# Fitting a nanobody to a ParE-like toxin domain

A strand next to a helix poses two chemical problems for a binder. Exposed backbone needs precisely aligned hydrogen-bond partners, while nonpolar side chains need a complementary surface to shield them from water. The site considered here, on a ParE-like toxin domain-containing protein, presents both.

Target sequence: MTLSGNRIPLRIYIGATQILNRYRRGAVRPRRTYQHGYLSLRITHRWRLLSKDGGQHWEAMSHQRYNKELGV

Starting nanobody: EVQLVESGGGLVQPGGSLRLSCAASGFTFSNYNMGWFRQAPGQEREFVALITKIGGPTDYSDSAKGRFTISRDNAKNTVYLQMNSLKPEDTGVYFCAATNLDYVSRDPSDYQYWGQGTQVTVSS

Backbone model:
Amino acid sequence: MTLSGNRIPLRIYIGATQILNRYRRGAVRPRRTYQHGYLSLRITHRWRLLSKDGGQHWEAMSHQRYNKELGV
Amino acid sequence: EVQLVESGGGLVQPGGSLRLSCAASGFTFSNYNMGWFRQAPGQEREFVALITKIGGPTDYSDSAKGRFTISRDNAKNTVYLQMNSLKPEDTGVYFCAATNLDYVSRDPSDYQYWGQGTQVTVSS
Repeated sequence: MTLSGNRIPLRIYIGATQILNRYRRGAVRPRRTYQHGYLSLRITHRWRLLSKDGGQHWEAMSHQRYNKELGV
Repeated sequence: EVQLVESGGGLVQPGGSLRLSCAASGFTFSNYNMGWFRQAPGQEREFVALITKIGGPTDYSDSAKGRFTISRDNAKNTVYLQMNSLKPEDTGVYFCAATNLDYVSRDPSDYQYWGQGTQVTVSS
């Protein structure tokens, strides 16, 4: 399981790592996106984690970019 | 004067391993995120790996994932890159870089300090 992200605030990247540790342990369930079936986790109100491969690779991104990735 | 000095490069056969080191001086090492970049002749410098100043969160390029491990030792002011399962495509000059920006970046233009580089050659 891997995490990536570009120009992500350091505190957000740290929070993403913590959330992915919880996901790995089964302590949090990701949401499935409606149109594409990707996995999604919320870091904060404005930051998201997205996995397009069922949870092997995760990218941290702004909510704005997350919406673009999902076509909204 | 800020200095980043890479070492540990060399010639290795495909499938081999190398450990790169980057010794830092002239700044407060624990306040900096550290990265490794590489450059093949005629190509732009590309991101390989980064480690945040708190030592836990890391990021890797797609080509490095699963084969390379970045680490840091703040007591020695040193960042490392363990490279396993090396391929000819990994050949290039490897640069250590430092940034104190308050965000994670794979972009070379966001890094303030650079080493001179160490050559890694993977060949039969």

Residues are numbered sequentially along each chain, without an antibody numbering scheme. Initially, the nanobody's CDR2 loop covers Leu10, Tyr13 and Ile14 of the target helix. Its CDR3 loop pairs with the target strand, and binder Asp107 and Asp110 form salt bridges with target Arg7.

All structures and binding effects described here are computed, and none is measured. Each trial modifies the best design so far, called the parent.

## Trial 1: Pro57Leu and Arg106Tyr

In CDR2, Pro57 rests against target Tyr13 and Ile14; in CDR3, the Arg106 backbone hydrogen-bonds to target Asn6. The predicted verdict on changing both is strongly stabilizing for binding, and this variant becomes the parent.

Leu57 extends the packing to target Thr17. Tyr106 keeps the backbone bond, lies against target Gly5 and Asn6, and hydrogen-bonds to the Gly5 backbone. Elsewhere, binder Ile54 reaches target Leu10 and binder Asp59 bonds to target Gly5 and Tyr13, while Thr58 loses its bond to that tyrosine. Broader coverage probably helps, although neither change can be credited alone.

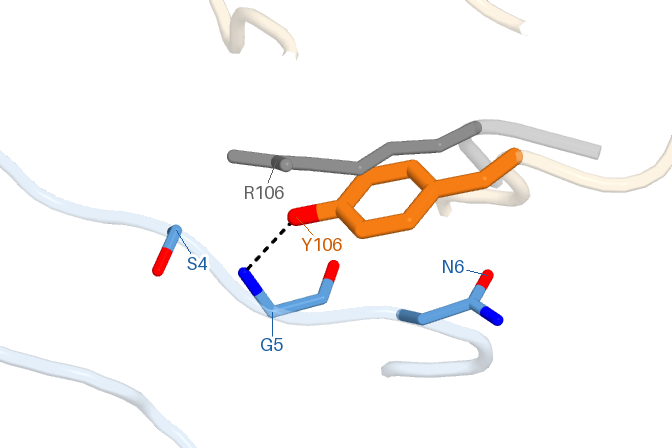
Arg106Tyr beside target Ser4, Gly5 and Asn6, with the old side chain gray, the new one orange and target residues blue. Dashes in these pictures mark polar contacts in a single prediction; only those that persist from model to model count as bonds in the text.

## Trial 2: Leu101Ala, Asp102Asn and Tyr106Ile

Within CDR3, Leu101 has no lasting target contact, Asp102 pairs backbone to backbone with target Leu10, and Tyr106 covers target Gly5 and Asn6. The computed binding call is a loss, so the parent stays.

Ala101 remains out of contact and Asn102 preserves the backbone bond, but Ile106 gives up target Gly5. Binder Asp59 and Tyr103 also lose target Tyr13 and Pro9, respectively. This thinner interface may explain the decline.

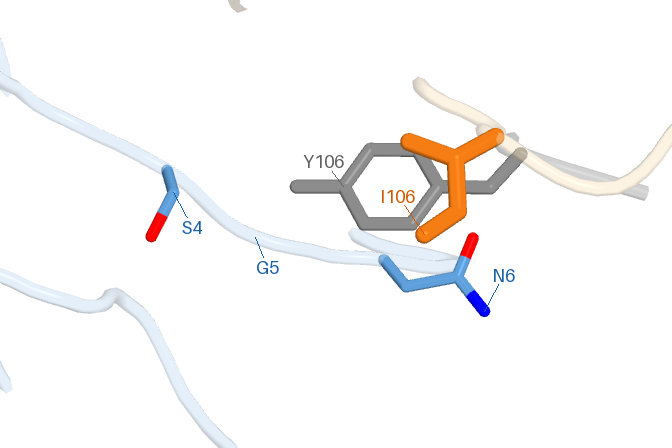
Tyr106Ile beside target Ser4, Gly5 and Asn6.

## Trial 3: Thr58Phe and Asp59Gln

In CDR2, Thr58 grazes target Leu3 and Tyr13, while Asp59 lies against target Ser4 and Tyr13 and hydrogen-bonds to Gly5 and Tyr13. Binding after these changes is predicted to be reduced, and neither is kept.

Gln59 reproduces the aspartate's contacts, and the Phe58 backbone gains a bond to target Tyr13. The contacts therefore do not explain the result.

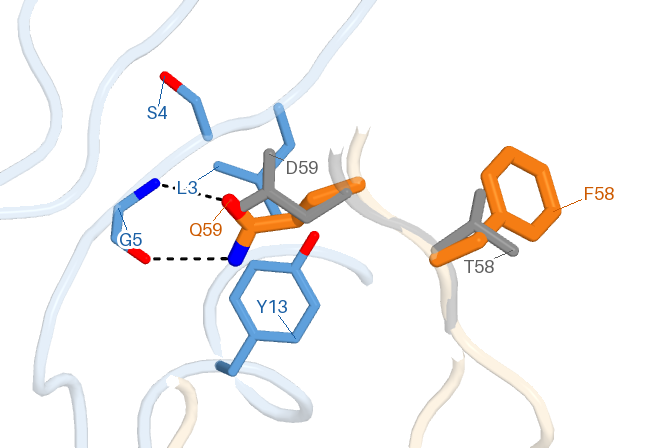
Asp59Gln and Thr58Phe with target Leu3, Ser4, Gly5 and Tyr13.

## Trial 4: Ile54His, Asp102Ile and Tyr106Asn

Ile54 in CDR2 covers target Leu10 and Ile14, Asp102 bonds to the target Leu10 backbone, and Tyr106 meets target Gly5 and Asn6. Against the parent, modelled binding is far weaker, and the variant is dropped.

No reliable bound arrangement emerges. Putting polar histidine against a nonpolar patch could be costly, but the other changes may contribute.

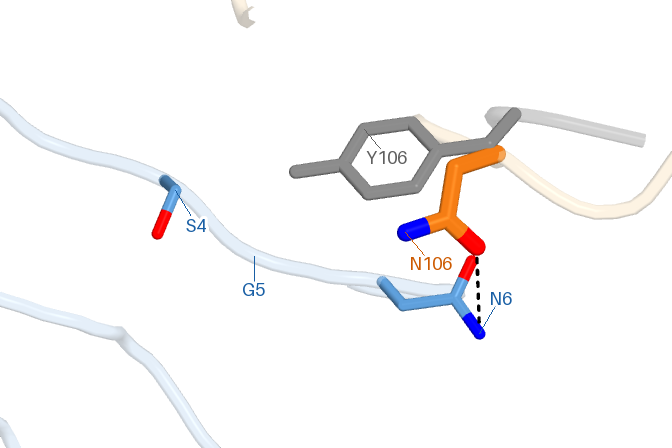
Tyr106Asn near target Ser4, Gly5 and Asn6.

## Trial 5: Gly55Leu

Gly55 in CDR2 has no side chain and no persistent target contact. In the model, leucine here appears to improve binding, and it is carried forward.

Leu55 settles against target Ile14. The gain belongs to this single change and probably comes from burying more of the helix's nonpolar surface.

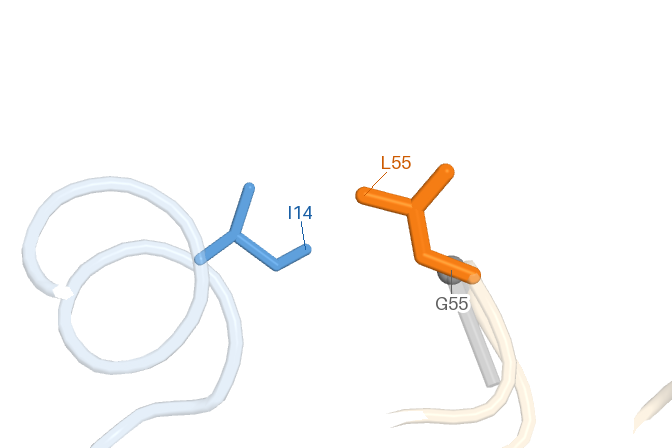
Gly55Leu beside target Ile14.

## Trial 6: Tyr106Arg, Asp107Pro and Tyr111Trp

In CDR3, Tyr106 covers target Gly5 and Asn6, Asp107 by now only brushes Asn6, and Tyr111 makes no sustained contact. The changes are predicted to stabilize binding, and all three enter the parent.

Arg106 retains packing and a backbone bond with target Asn6, Pro107 skims Asn6 and Arg7, and Trp111 stays off the interface. Binder Tyr103 gains target Ile8, while binder Asp59 loses target Tyr13. Proline may restrain the loop in a useful shape, but its effect is not isolated.

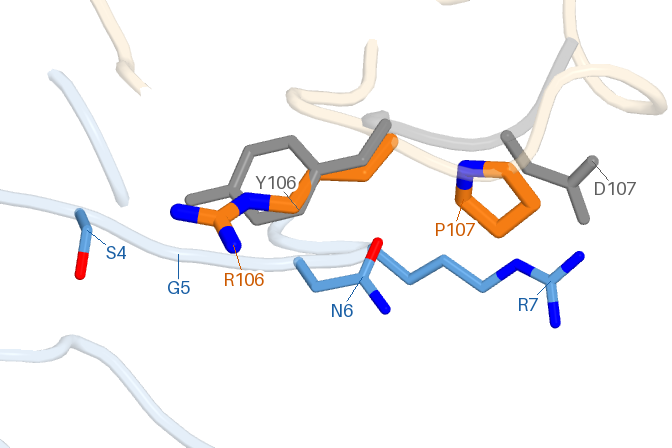
Tyr106Arg and Asp107Pro with target Ser4 through Arg7.

## Trial 7: Arg106Thr

Binder Arg106 lies against target Asn6 and bonds to it through the backbone. The predicted call for threonine is a loss of binding, so arginine stays.

Thr106 keeps that bond and adds another to Asn6, but loses the packing. An extra hydrogen bond, formed in competition with water, may not repay the lost surface contact.

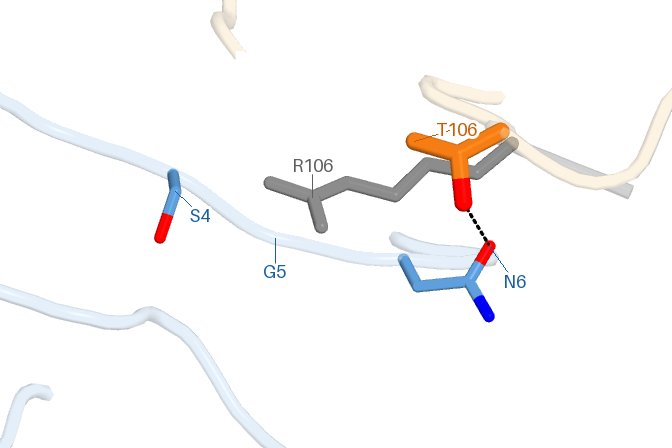
Arg106Thr beside target Ser4, Gly5 and Asn6.

## Trial 8: Asp102Val, Ser105Trp and Asp110Gly

Binder Asp102 pairs with the target Leu10 backbone. Further along CDR3, Ser105 touches target Arg7 and Asp110 forms a salt bridge with it. Binding after these changes is expected to be greatly reduced, and the parent stands.

The variant cannot be placed with confidence. Plausibly, glycine removes a charge partner for Arg7 while tryptophan crowds it, although valine could also disturb the loop.

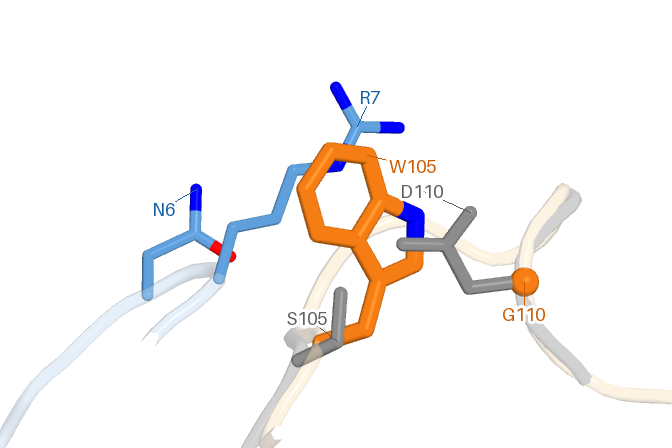
Ser105Trp and Asp110Gly, overlaid on the parent's pose, with target Asn6 and Arg7.

## Trial 9: Tyr103Ile

Tyr103 in CDR3 spans target Arg7, Ile8 and Pro9. Compared with the parent, the isoleucine variant is about equivalent in predicted binding, and tyrosine is retained.

Ile103 touches only Ile8, which suggests that the ring's wider reach adds little.

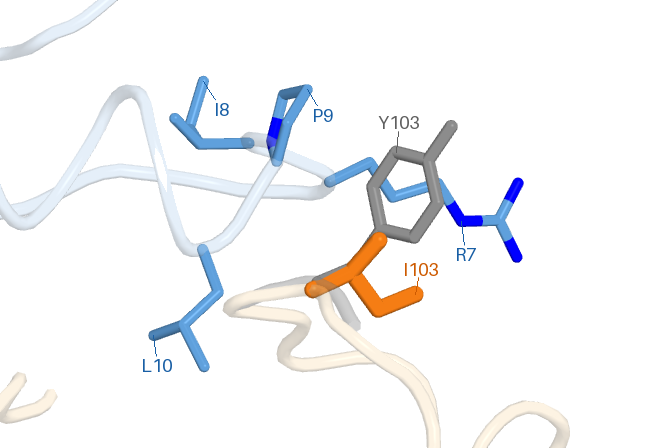
Tyr103Ile alongside target Arg7 through Leu10.

## Trial 10: Asp102Gly, Arg106Phe and Pro107Asn

Binder Asp102 bonds to target Leu10, Arg106 engages target Asn6, and Pro107 lightly touches target Asn6 and Arg7. The changes appear to impair modelled binding severely and are discarded.

Yet Gly102 keeps the backbone bond, Phe106 adds packing against target Gly5, and Asn107 bonds to target Asn6. Binder Asp59 even gains bonds to target Ser4 and Tyr13. These contacts do not account for the loss; introducing glycine while removing proline may make CDR3 too flexible.

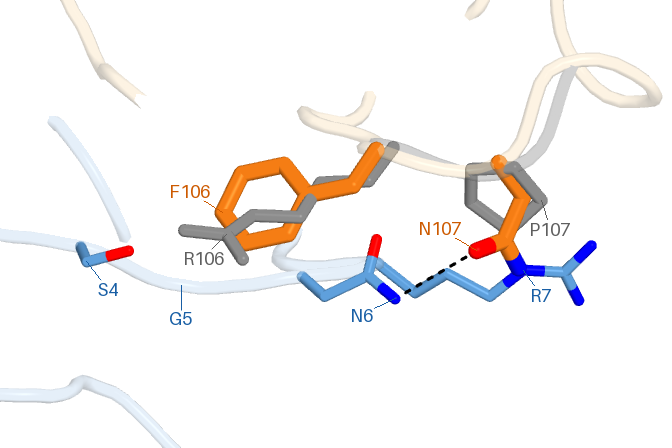
Arg106Phe and Pro107Asn with target Ser4 through Arg7.

## Trial 11: Thr52Phe, Asp102Tyr and Ser105Asp

Thr52 in CDR2 and Asp102 in CDR3 both meet target Leu10, while Ser105 touches target Arg7. The computed verdict is strongly destabilizing for binding, leaving the parent in place.

No dependable complex is found. Two new aromatic rings may overcrowd Leu10, though an effect of Asp105 cannot be excluded.

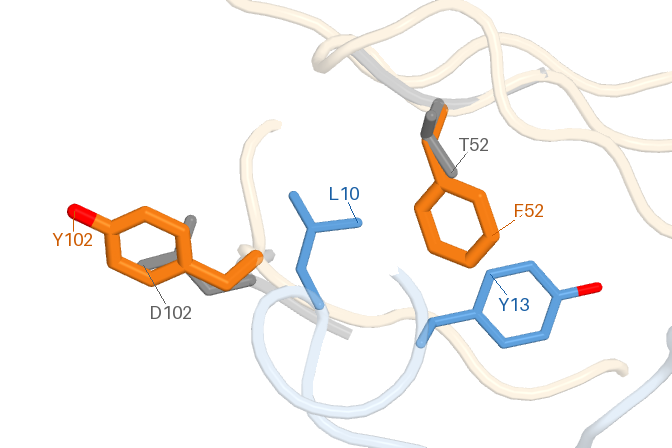
Asp102Tyr and Thr52Phe, overlaid on the parent's pose, with target Leu10 and Tyr13.

## Trial 12: Leu57Val and Trp111Tyr

Binder Leu57 covers target Tyr13, Ile14 and Thr17, whereas Trp111 has no regular target partner. The binding call is a large predicted loss, and both changes are rejected.

The bound geometry is uncertain. Shorter, beta-branched valine may fit the helix poorly, but earlier parents tolerate both Pro57 and Tyr111, so the size of the loss remains unexplained.

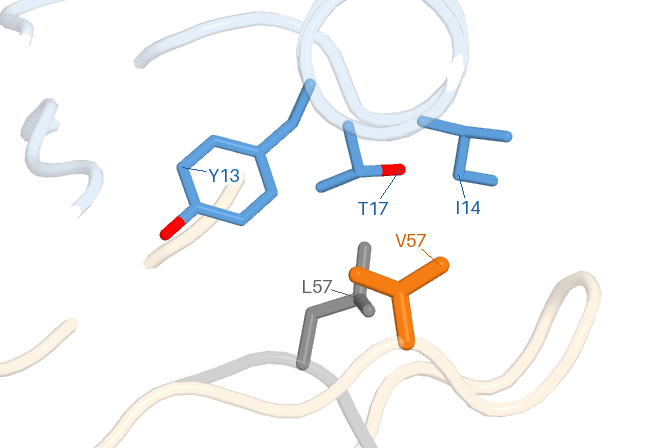
Leu57Val facing target Tyr13, Ile14 and Thr17.

## Trial 13: Leu55Met, Thr58Val and Asp110Tyr

Binder Leu55 touches target Ile14, the Thr58 backbone again bonds to target Tyr13, and Asp110 pairs with target Arg7. Computed binding after the changes is sharply reduced, so the parent is kept.

The model yields no trustworthy placement. As in trial 8, removing the Asp110 charge is a plausible but unisolated cause.

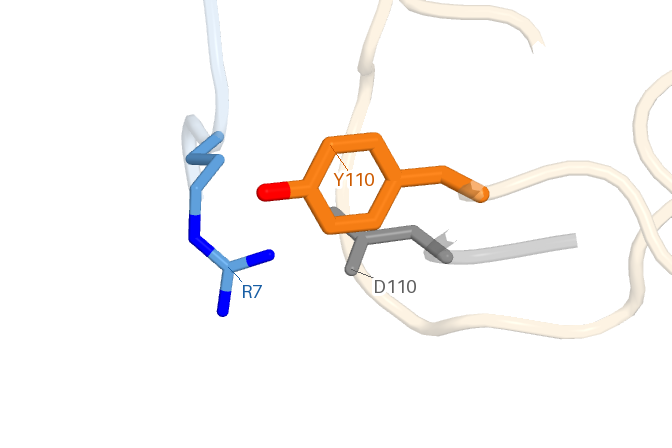
Asp110Tyr beside target Arg7.

## Trial 14: Asn31Ser, Asp102Asn and Ser105Ala

Asn31 in CDR1 lacks a stable target contact, Asp102 bonds to target Leu10, and Ser105 rests on target Arg7. Relative to the parent, predicted binding is far weaker, and nothing is carried forward.

Ser31 stays out of contact and Asn102 keeps the backbone bond, but Ala105 only grazes target Asn6 and Arg7. Binder Ile54 also loses target Leu10 and Ile14, suggesting that modest substitutions can shift packing in another loop.

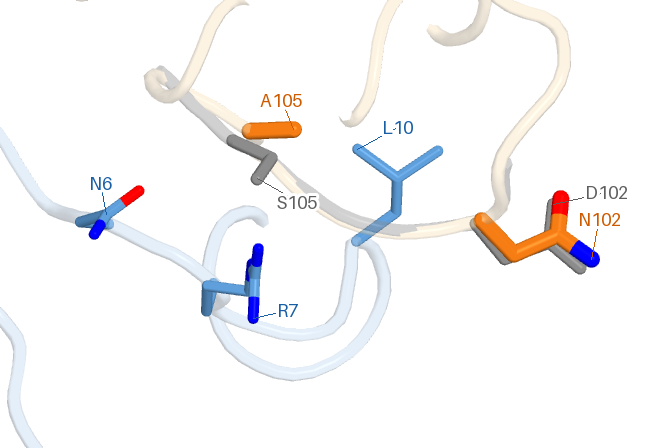
Asp102Asn and Ser105Ala with target Asn6, Arg7 and Leu10.

## Trial 15: Asp59His, Tyr103Leu and Val104Asp

Binder Asp59 touches target Ser4, and Tyr103 spans target Arg7 through Pro9. Val104 in CDR3 pairs with the backbone of target Arg7 and Ile8 and leans on Tyr13. The changes appear, by computation, to impair binding greatly and are set aside.

No convincing pose results. Burying a carboxylate in place of nonpolar valine is a likely cost, though the three effects cannot be separated.

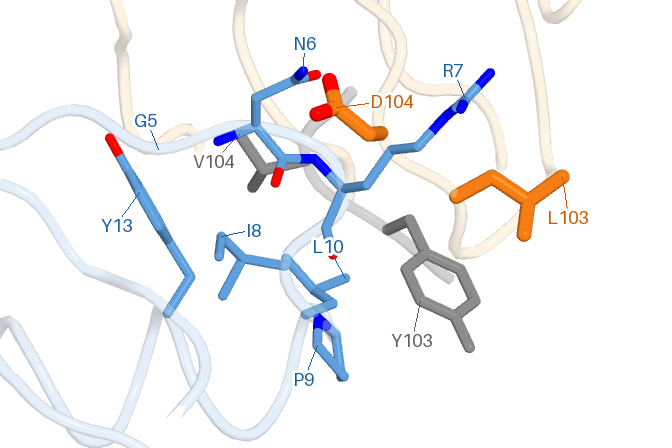
Val104Asp and Tyr103Leu, overlaid on the parent's pose, with target Gly5 through Leu10 and Tyr13.

## Trial 16: Val104Trp

Binder Val104 links the target strand at Arg7 and Ile8 to the helix at Tyr13. Tryptophan is predicted to destabilize binding severely, so valine remains.

This change alone leaves the complex without a reliable geometry. The bulky indole probably cannot fit while the backbones stay paired.

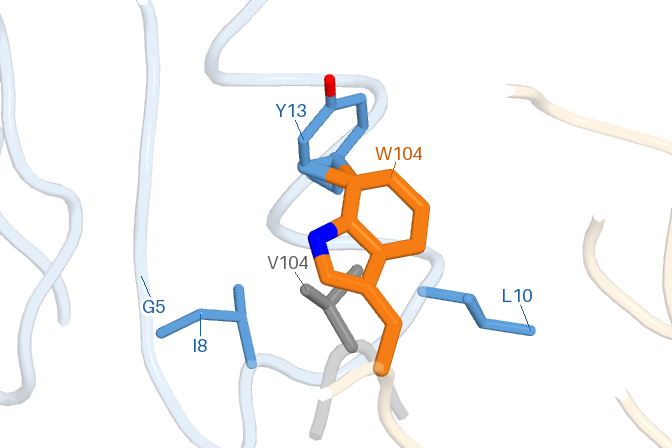
Val104Trp with target Gly5, Ile8, Leu10 and Tyr13.

## The resulting design

The best design comes from trial 6 and carries Gly55Leu, Pro57Leu, Asp107Pro and Tyr111Trp, with position 106 restored to arginine. Its interface is confidently modelled, and its predicted binding is far better than that of the starting nanobody.

Final sequence: EVQLVESGGGLVQPGGSLRLSCAASGFTFSNYNMGWFRQAPGQEREFVALITKILGLTDYSDSAKGRFTISRDNAKNTVYLQMNSLKPEDTGVYFCAATNLDYVSRPPSDWQYWGQGTQVTVSS

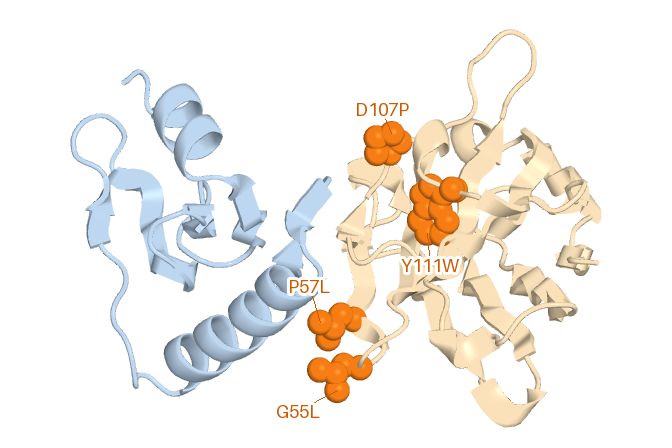
The final complex, with the target pale blue, the binder pale orange and side chains that differ from the start as orange spheres.

## What this target wants

Over the target helix, the predictions favor aliphatic side chains in CDR2: Ile54, Leu55 and Leu57 together cover target Leu10, Tyr13, Ile14 and Thr17. Along the strand, they favor backbone pairing through binder positions 102 and 104, with compact, nonpolar valine at 104. They also favor a side chain at 106 that packs against target Asn6, and an acidic residue at 110 opposite target Arg7. Binder position 103 accepts tyrosine or isoleucine.

The predictions argue against bulk at 104 and threonine at 106. Less directly, they discourage charge at 104, valine at 57, and replacement of Asp102, Ser105, Pro107 or Asp110, all of which are tested only alongside other changes.